Designing a minibinder against chloramphenicol acetyltransferase from Inhella

A phenylalanine on one of the target's helices is the landmark of this site, part of a nonpolar patch with arginines and an aspartate around its rim. The target is chloramphenicol acetyltransferase from Inhella, and the binder is a 92-residue miniprotein. All structures and binding outcomes here come from computer prediction, with nothing measured.

Target sequence: MDADAPYLPIDPAQGPRSRAFAFYREAERPRWGVTFPVELGALLTALPRWRERLPGLTAFVAYHHAVLRAANAVPALRQRLTPEGGAVEWRAVDATPTVLRADDSFAVARLVYAERLADFAGPALAAVAEALRPESPWGVRTAQTGELHMTTLPAVAFTHFTHARRGGFDDATPSLALGGFQREGERVHMAVNIEVHHALVDGVHVGRFAEALQGLLSEPERLWA

Starting binder: SLIEKLKSVGFTEEDVEELKKLFKQYAKKYGDGEKTNEIAKKIRKIFAAKGVSSSTFNYVLQALMLIDGLSDEKIDKKIDEILEGVYKRMAN

Folding the sequences together gives this model.
């Protein structure tokens, strides 16, 4: 086994999900999604103290790290389909949020995953700043890279979300949307939507993701470990 | 020169001063996890009165959420850049 390979082939046809994999690999509409709230007040309360070590750290970068950390803890969310009909599992996945530029264009910032916030934050802040530069390339999300497709709607406290996709697309890259904050005292809620490919991801996997994410947001010092 | 640009697309000096204040409040309260809906409503009211599109309003809010970690001096500079973006969107 190559310990440095960015992803490894997997064979879902030889495992407990073999029937689901075969069925959904051939499905016309194989993607599904859910929207659920998270509570992130503890994370936001910690930010001013964290900025002493990580100057310029934004809420955006901090909660993207929590999302990536939770997703990277769920193997199914690191799995992707291949054009040949098989599957691979990435060792780590990055986030590719869109950011809007002043010139009516948008760009994709690639936030490279690191397990600890201290290692993630600097490069993530730099990637956002680079994506916002009007003269830079605006980036492309690709179907077979180790990434999560991300978007944010800070003005919208949505309860439902659907992702726009090109027709005929069967890419297994998870797509996420993050909503605006709703504060009730010290509690702050944010909607999280995730859309996934059913050949690789079931409700139990999304449930593990949601639980891991809420756990990190409730005990945000774990993002440093 | 930024103030002259914004006046050329219909903002008064009073509008610009209020928008700078509201933008800074929005970014700081967003970073603190506070409700920003009332601030956003005030920005939208000024924008609507000046014919600013909803896409430009959305751009402003997204841009402001990305600067909550900066020092006051750097926030002020970024606010000027965001207002330049509003001008460019309106001038086109």
């Amino acid at each position: 086994m190559d310990a440095d390979a960015p992803y490894l082939p997997i064979d879902p046809a030889q495992g407990p999900r073999s029937r689901a994999f075969a069925f959904y690999r051939e499905a016309e509409r194989p993607r599904w999604g859910v929207t659920f709230p998270v509570e992130l007040g503890a994370l936001l309360t910690a930010l001013p103290r964290w900025r002493e070590r990580l100057p310029g750290l934004t809420a955006f970068v901090a909660y993207h790290h929590a999302v990536l950390r939770a997703a990277n803890a769920v193997p199914a969310l690191r799995q992707r389909l291949t054009p040949e009909g098989g599957a691979v599992e990435w060792r780590a996945v990055d986030a590719t949020p869109t950011v809007l530029r002043a010139d009516d264009s948008f760009a994709v910032a690639r936030l490279v995953y690191a397990e600890r916030l201290a290692d993630f934050a600097g490069p993530a802040l730099a990637a956002v700043a680079e994506a916002l530069r009007p003269e830079s390339p605006w980036g492309v999300r690709t179907a077979q890279t180790g990434e999560l497709h991300m978007t944010t709607l800070p003005a919208v406290a949505f309860t439902h979300f659907t992702h726009a996709r090109r027709g005929g697309f069967d890419d297994a890259t998870p797509s996420l949307a993050l909503g605006g904050f709703q504060r009730e005292g010290e509690r702050v809620h944010m909607a999280v939507n995730i859309e996934v490919h059913h050949a690789l991801v079931d409700g139990v996997h999304v449930g593990r993701f949601a639980e891991a994410l809420q756990g990190l947001l409730s005990e945000p010092e774990r993002l440093w470990a | 020169s930024l103030i002259e640009k914004l006046k050329s697309v219909g903002f008064t000096e009073e509008d610009v001063e209020e928008l700078k204040k509201l933008f800074k409040q929005y970014a700081k309260k967003y970073g603190d996890g506070e409700k920003t809906n009332e601030i956003a409503k005030k920005i939208r009211k000024i924008f609507a009165a000046k014919g600013v599109s909803s896409s430009t309003f959305n751009y402003v809010l997204q841009a402001l959420m990305l600067i909550d970690g900066l020092s006051d001096e750097k926030i002020d500079k970024k606010i000027d850049e965001i207002l330049e973006g509003v001008y460019k969107r309106m001038a086109n």

That phenylalanine is target Phe60. The binder's fourth helix lays Met65 and Leu66 against it, while Tyr59, Leu61 and Gln62 cover the neighboring surface. Binder Tyr30, Asp68 and Arg89 make further contacts around them. Each mutant is built on the best design so far, which I call the reference, and compared with it. Substitutions are always in the binder.

With Arg89 to Val, predicted association is disfavored relative to the reference. Arg89, on the fifth helix, forms a salt bridge with target Asp104 and hydrogen bonds to the backbone of target Arg101 and Ala102. The short, nonpolar valine can do neither job, which probably explains why this mutant cannot be placed confidently.

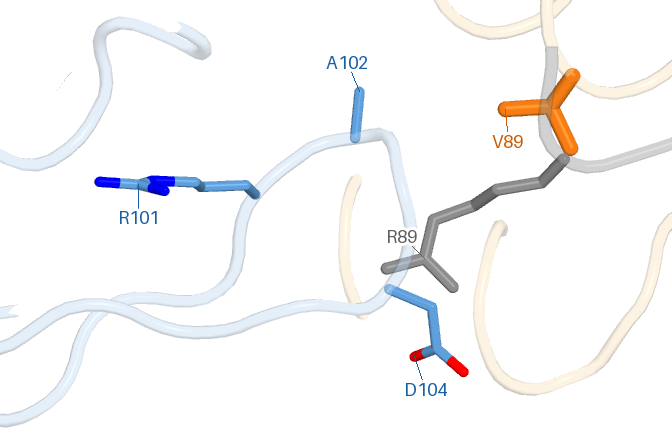
Arg89 to Val beside target Arg101, Ala102 and Asp104, with the old side chain gray, the new one orange and the target's residues blue. These views use one predicted model apiece and draw its polar contacts as dashes; the discussion ignores those that don't recur across predictions.

If Asp32 to Leu, Gln62 to Ala and Leu66 to Lys are applied together, predicted binding drops sharply. Asp32 only grazes the target, but Gln62 rests on target Leu100 and Pro154, and Leu66 sits among target Phe60, Val99, Val128 and Leu132. No reliable pose emerges. A charge in that greasy pocket is a likely culprit, though the three changes cannot be separated.

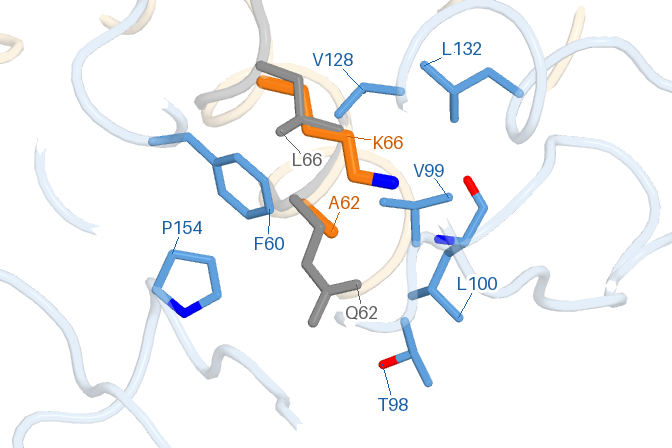
Gln62 to Ala and Leu66 to Lys, overlaid on the earlier pose, with target Phe60, Leu100, Val128 and Leu132 among the residues drawn.

What Gly33 to Ala, Glu34 to Met and Arg89 to Lys do to modelled binding is greatly reduce it. The binder's loop lies by target Arg183, which hydrogen bonds to the backbone of Gly33, and alanine may restrict that loop's shape. Lysine keeps the charge at 89 but lacks arginine's broad hydrogen-bonding head. Either could contribute, and the pose is too uncertain to tell.

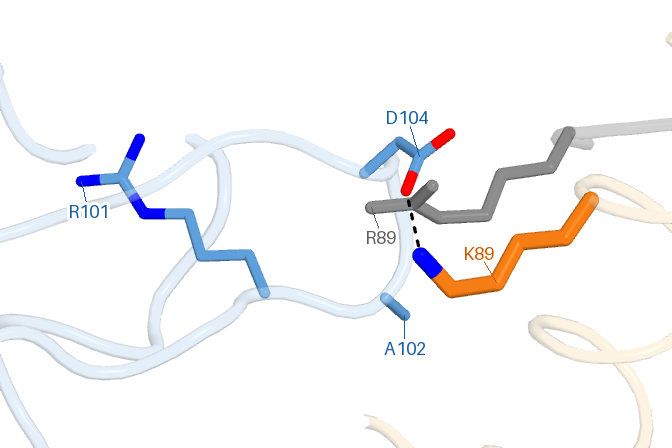
Arg89 to Lys near target Arg101, Ala102 and Asp104.

The next mutant combines Gln62 to Ala, Asp68 to Glu and Arg89 to Gln, and its computed binding is far weaker than the reference's. Asp68, in a loop, pairs with target Arg51 and hydrogen bonds to the backbone of target Ala59, a geometry the longer glutamate may overshoot. Alanine and glutamine also remove polar interactions. With no dependable pose, the blame stays shared.

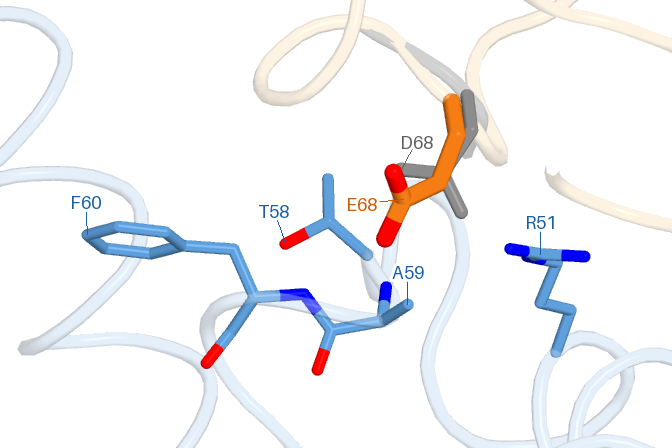
Asp68 to Glu, overlaid on the earlier pose, with target Arg51, Thr58, Ala59 and Phe60.

Asp32 to Glu is expected to leave the binder about as potent as the reference. This second-helix position brushes target Leu44 and Arg183 before, and only Leu44 after. Binder Gln62 also loses its packing, at no evident cost. Swapping one acid for another at the fringe seems to matter little.

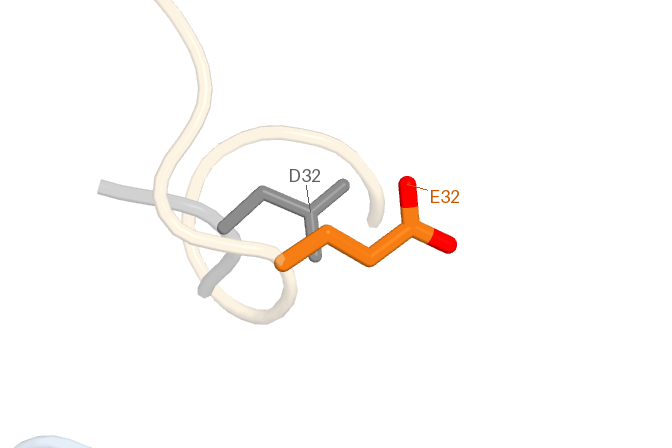
Asp32 to Glu, with no target residue near enough to draw.

For the binder carrying Asp32 to Lys, predicted association is favored over the reference. Lysine makes the same glancing contacts with target Leu44 and Arg183, so contacts do not explain the gain. The charge reversal might act within the binder itself. This mutant becomes the reference.

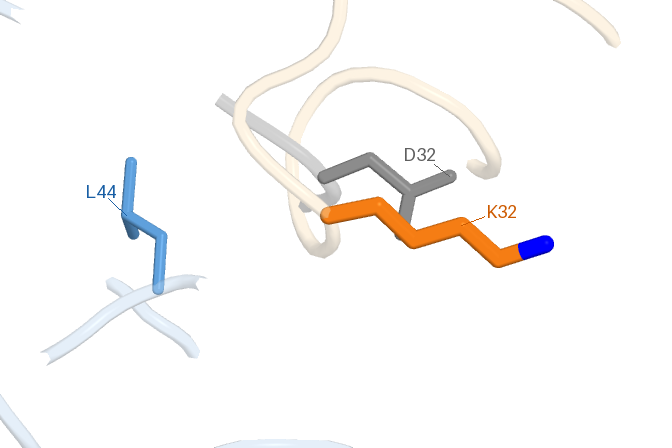
Asp32 to Lys next to target Leu44.

Apply Tyr30 to Ile, Tyr59 to Ala and Asp68 to Glu, and modelled binding falls a long way. Tyr30 lies against target Ala59 and Phe181 and hydrogen bonds to target Tyr63, while Tyr59 covers target Leu100, Arg101 and Ala102. The mutant has no convincing pose. Losing both rings is plausibly costly, but neither is tested alone here.

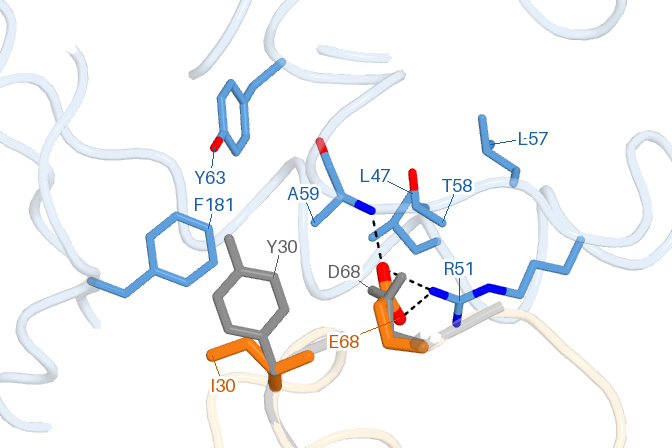
Asp68 to Glu and Tyr30 to Ile, with target Arg51, Ala59, Tyr63 and Phe181 among the residues drawn.

Together, Val9 to Lys, Lys35 to Asp and Asn58 to Glu improve predicted binding. Position 9 has no stable target contact, 35 stays just in reach of target Arg183, and 58 still skims target Leu100 while leaving Ala155. A few contacts elsewhere vanish, including the hydrogen bond from Gln62 to target Thr152. An acid may suit the neighborhood of Arg183 better than lysine, but the contacts offer no clear explanation. All three carry forward into the new reference.

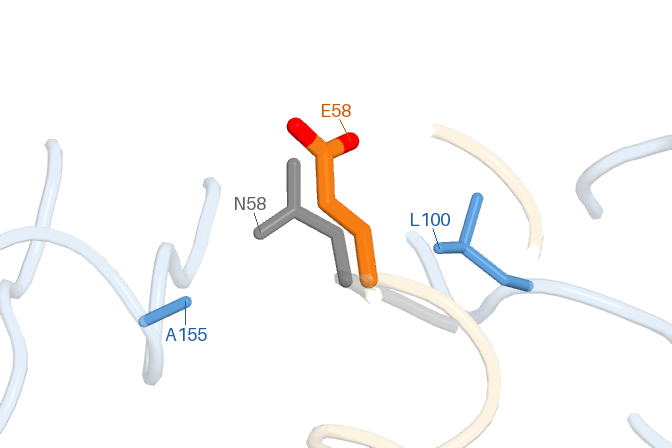
Asn58 to Glu near target Leu100 and Ala155.

With Tyr59 to Ser alone, computed binding is much weaker than the reference's. Serine keeps a hydroxyl but cannot span target Leu100, Arg101 and Ala102, and the model no longer settles on a pose. The ring's broad face appears to be what counts.

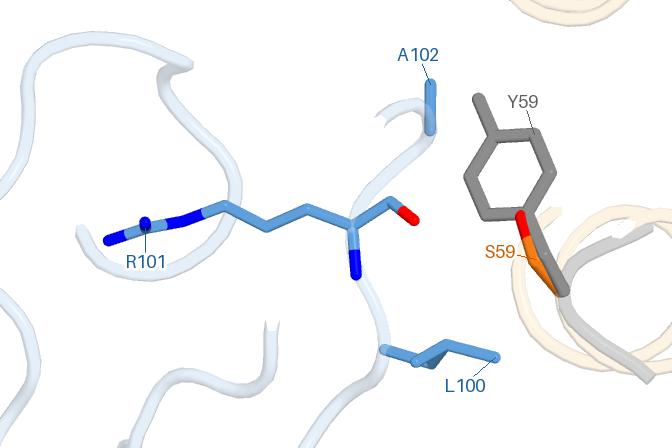
Tyr59 to Ser beside target Leu100, Arg101 and Ala102.

Glu58 to Lys, Met65 to Leu and Leu66 to Phe are predicted to make the binder far less potent. Lys58 remains marginal, and Leu65 keeps target Phe60 and Pro154 but loses Thr152. Phe66 adds target Val99 and Leu132 to leucine's Phe60 and Val128. Touching more evidently need not mean fitting better, though no single change can be blamed.

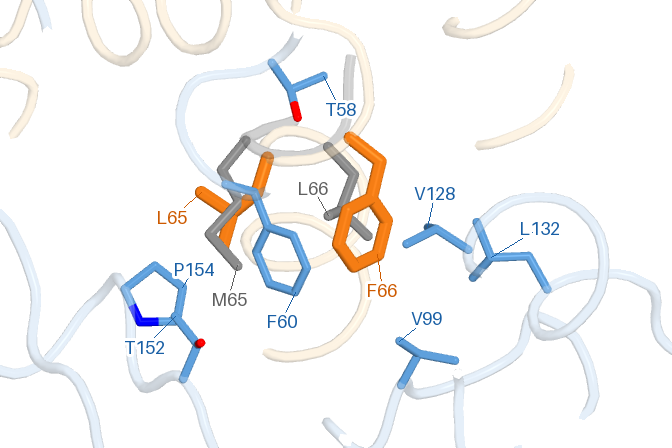
Leu66 to Phe and Met65 to Leu, with target Phe60, Val99, Val128, Leu132 and Pro154 among the residues drawn.

For Asp68 to Ser, modelled association is strongly disfavored. In this reference, Asp68 rests on target Thr58 and hydrogen bonds to the backbone of target Ala59, and with serine the placement becomes uncertain. A carboxylate at just the right reach probably anchors this loop.

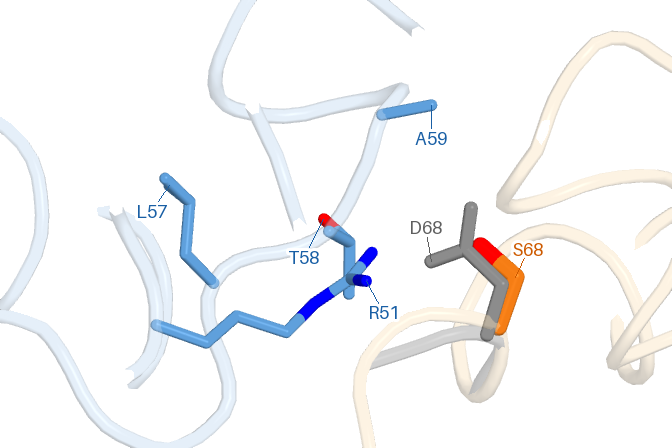
Asp68 to Ser near target Arg51, Leu57, Thr58 and Ala59.

If Leu61 to Gly is applied, predicted binding goes down. Leucine leans on target Ala155, whereas glycine only grazes target Pro154. The likely costs are lost nonpolar packing and a floppier helix.

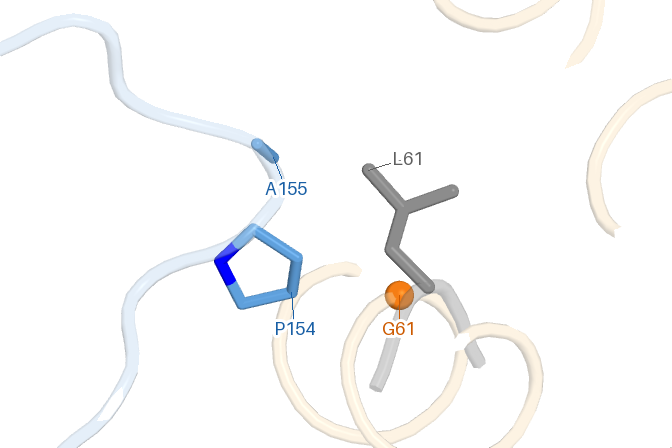
Leu61 to Gly beside target Pro154 and Ala155.

What Met65 to Ile does to computed binding is improve it. Isoleucine keeps the packing on target Phe60 and Pro154 and gives up Thr152. Its compact, stiffer side chain may fit this spot better than flexible methionine does. This mutant is now the reference.

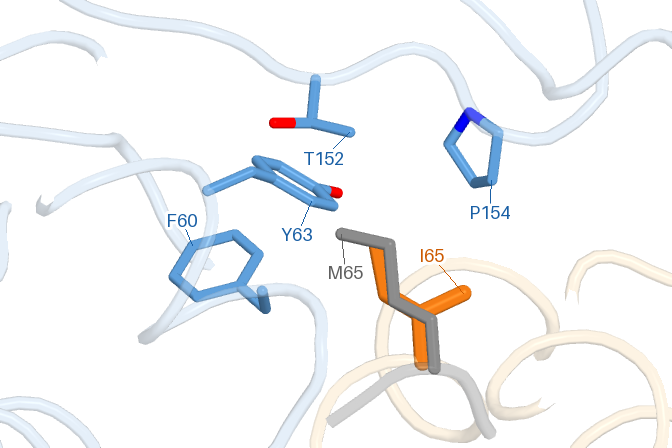
Met65 to Ile among target Phe60, Tyr63, Thr152 and Pro154.

The Glu34 to Asp mutant has predicted binding on par with the reference. A faint contact with target Arg183 becomes a salt bridge, perhaps too exposed to water to earn much. The substitution is not kept.

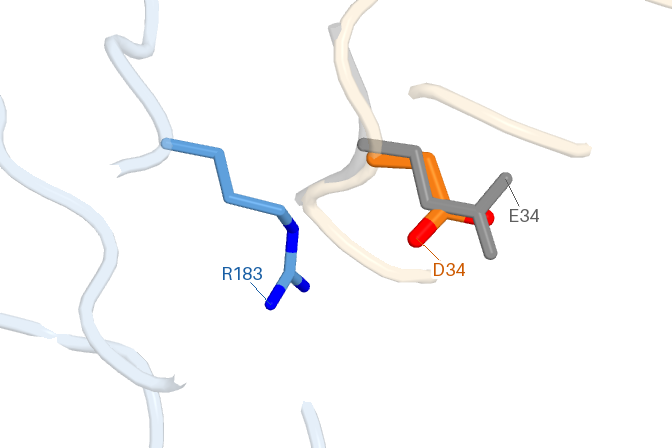
Glu34 to Asp next to target Arg183.

Combining Glu34 to Asp, Glu58 to Phe and Gly85 to Ser is expected to leave the binder much less potent. Asp34 again pairs with target Arg183, Phe58 settles on target Ala155, and Ser85 presses closer to target Ala102. Since Asp34 alone is neutral, suspicion falls on the other two, whose added bulk may crowd the interface.

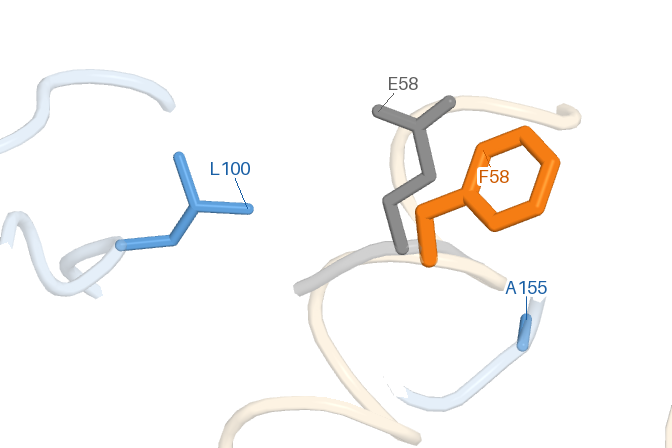
Glu58 to Phe near target Leu100 and Ala155.

With Ile65 to Leu, predicted association is heavily disfavored. Both isomers touch target Phe60 and Pro154, and the mutant even picks up contacts elsewhere, so contacts alone do not account for this. Leucine branches one carbon farther out, and I suspect that shape fits poorly. It may also have hurt the earlier triple mutant containing Leu65.

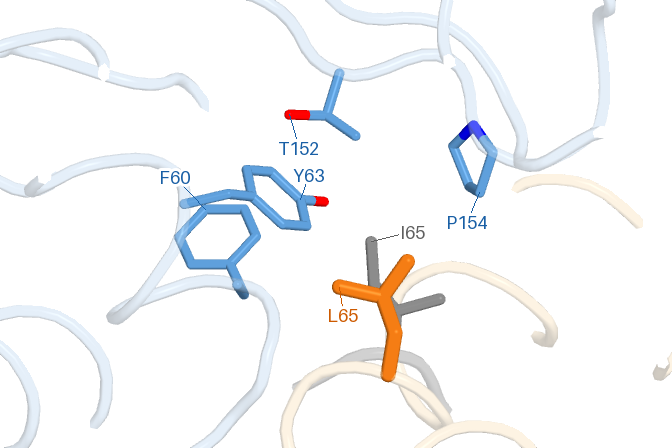
Ile65 to Leu among target Phe60, Tyr63, Thr152 and Pro154.

Apply Tyr59 to Met and modelled binding drops steeply. Methionine holds on to target Leu100 but loses Arg101 and Ala102. Taken with the serine result, this suggests that neither a hydroxyl nor a greasy chain substitutes for the flat ring.

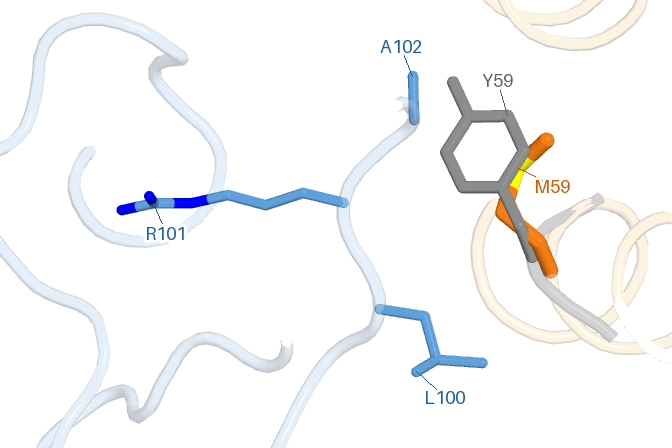
Tyr59 to Met beside target Leu100, Arg101 and Ala102.

Lys29 to Asp, Lys32 to Glu and Ile65 to Ser together reduce predicted binding. Position 29 stays clear of the target, and Glu32 gains a backbone hydrogen bond to target Arg183. Ser65 keeps target Pro154 but loses Phe60. Undoing two earlier gains plausibly explains the decline, though their shares are unknown.

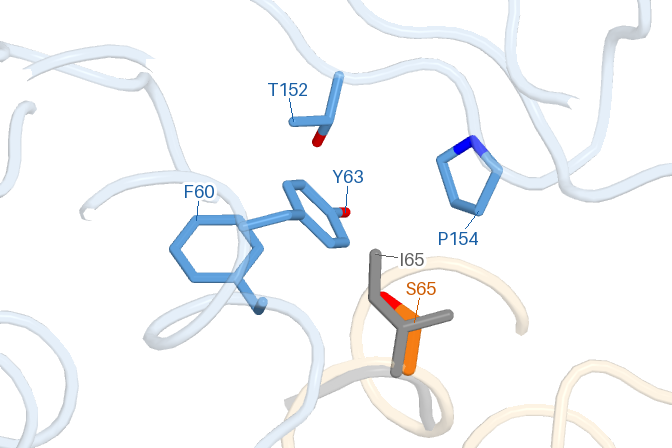
Ile65 to Ser among target Phe60, Tyr63, Thr152 and Pro154.

The best design overall carries Val9 to Lys, Asp32 to Lys, Lys35 to Asp, Asn58 to Glu and Met65 to Ile. Its predicted binding is far better than the starting binder's, and its interface is modelled with confidence.

Final binder: SLIEKLKSKGFTEEDVEELKKLFKQYAKKYGKGEDTNEIAKKIRKIFAAKGVSSSTFEYVLQALILIDGLSDEKIDKKIDEILEGVYKRMAN

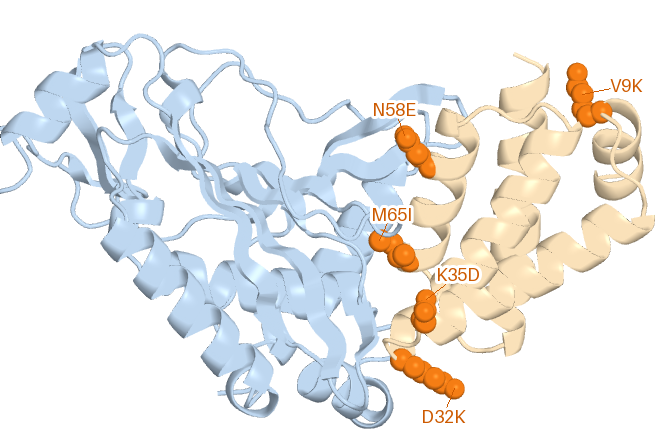
The final complex, with the target pale blue, the binder pale orange and the side chains that differ from the start as orange spheres.

The predictions favor a nonpolar center with the right shape: binder Ile65 against target Phe60 and Pro154, Leu61 on target Ala155, and Tyr59 across target Leu100 to Ala102. Around it, they favor Asp68 at the backbone of target Ala59 and Arg89 paired with target Asp104. Binder Tyr30, Gly33, Gln62 and Leu66 also sit in the final interface, although they were only changed in combinations. At the fringe, the model prefers lysine to an acid at 32, and the Lys9, Asp35 and Glu58 set as a group. It disfavors leucine at 65, glycine at 61, losing the ring at 59 and stripping the charge from 68 or 89, and it does not reliably reward extra contacts.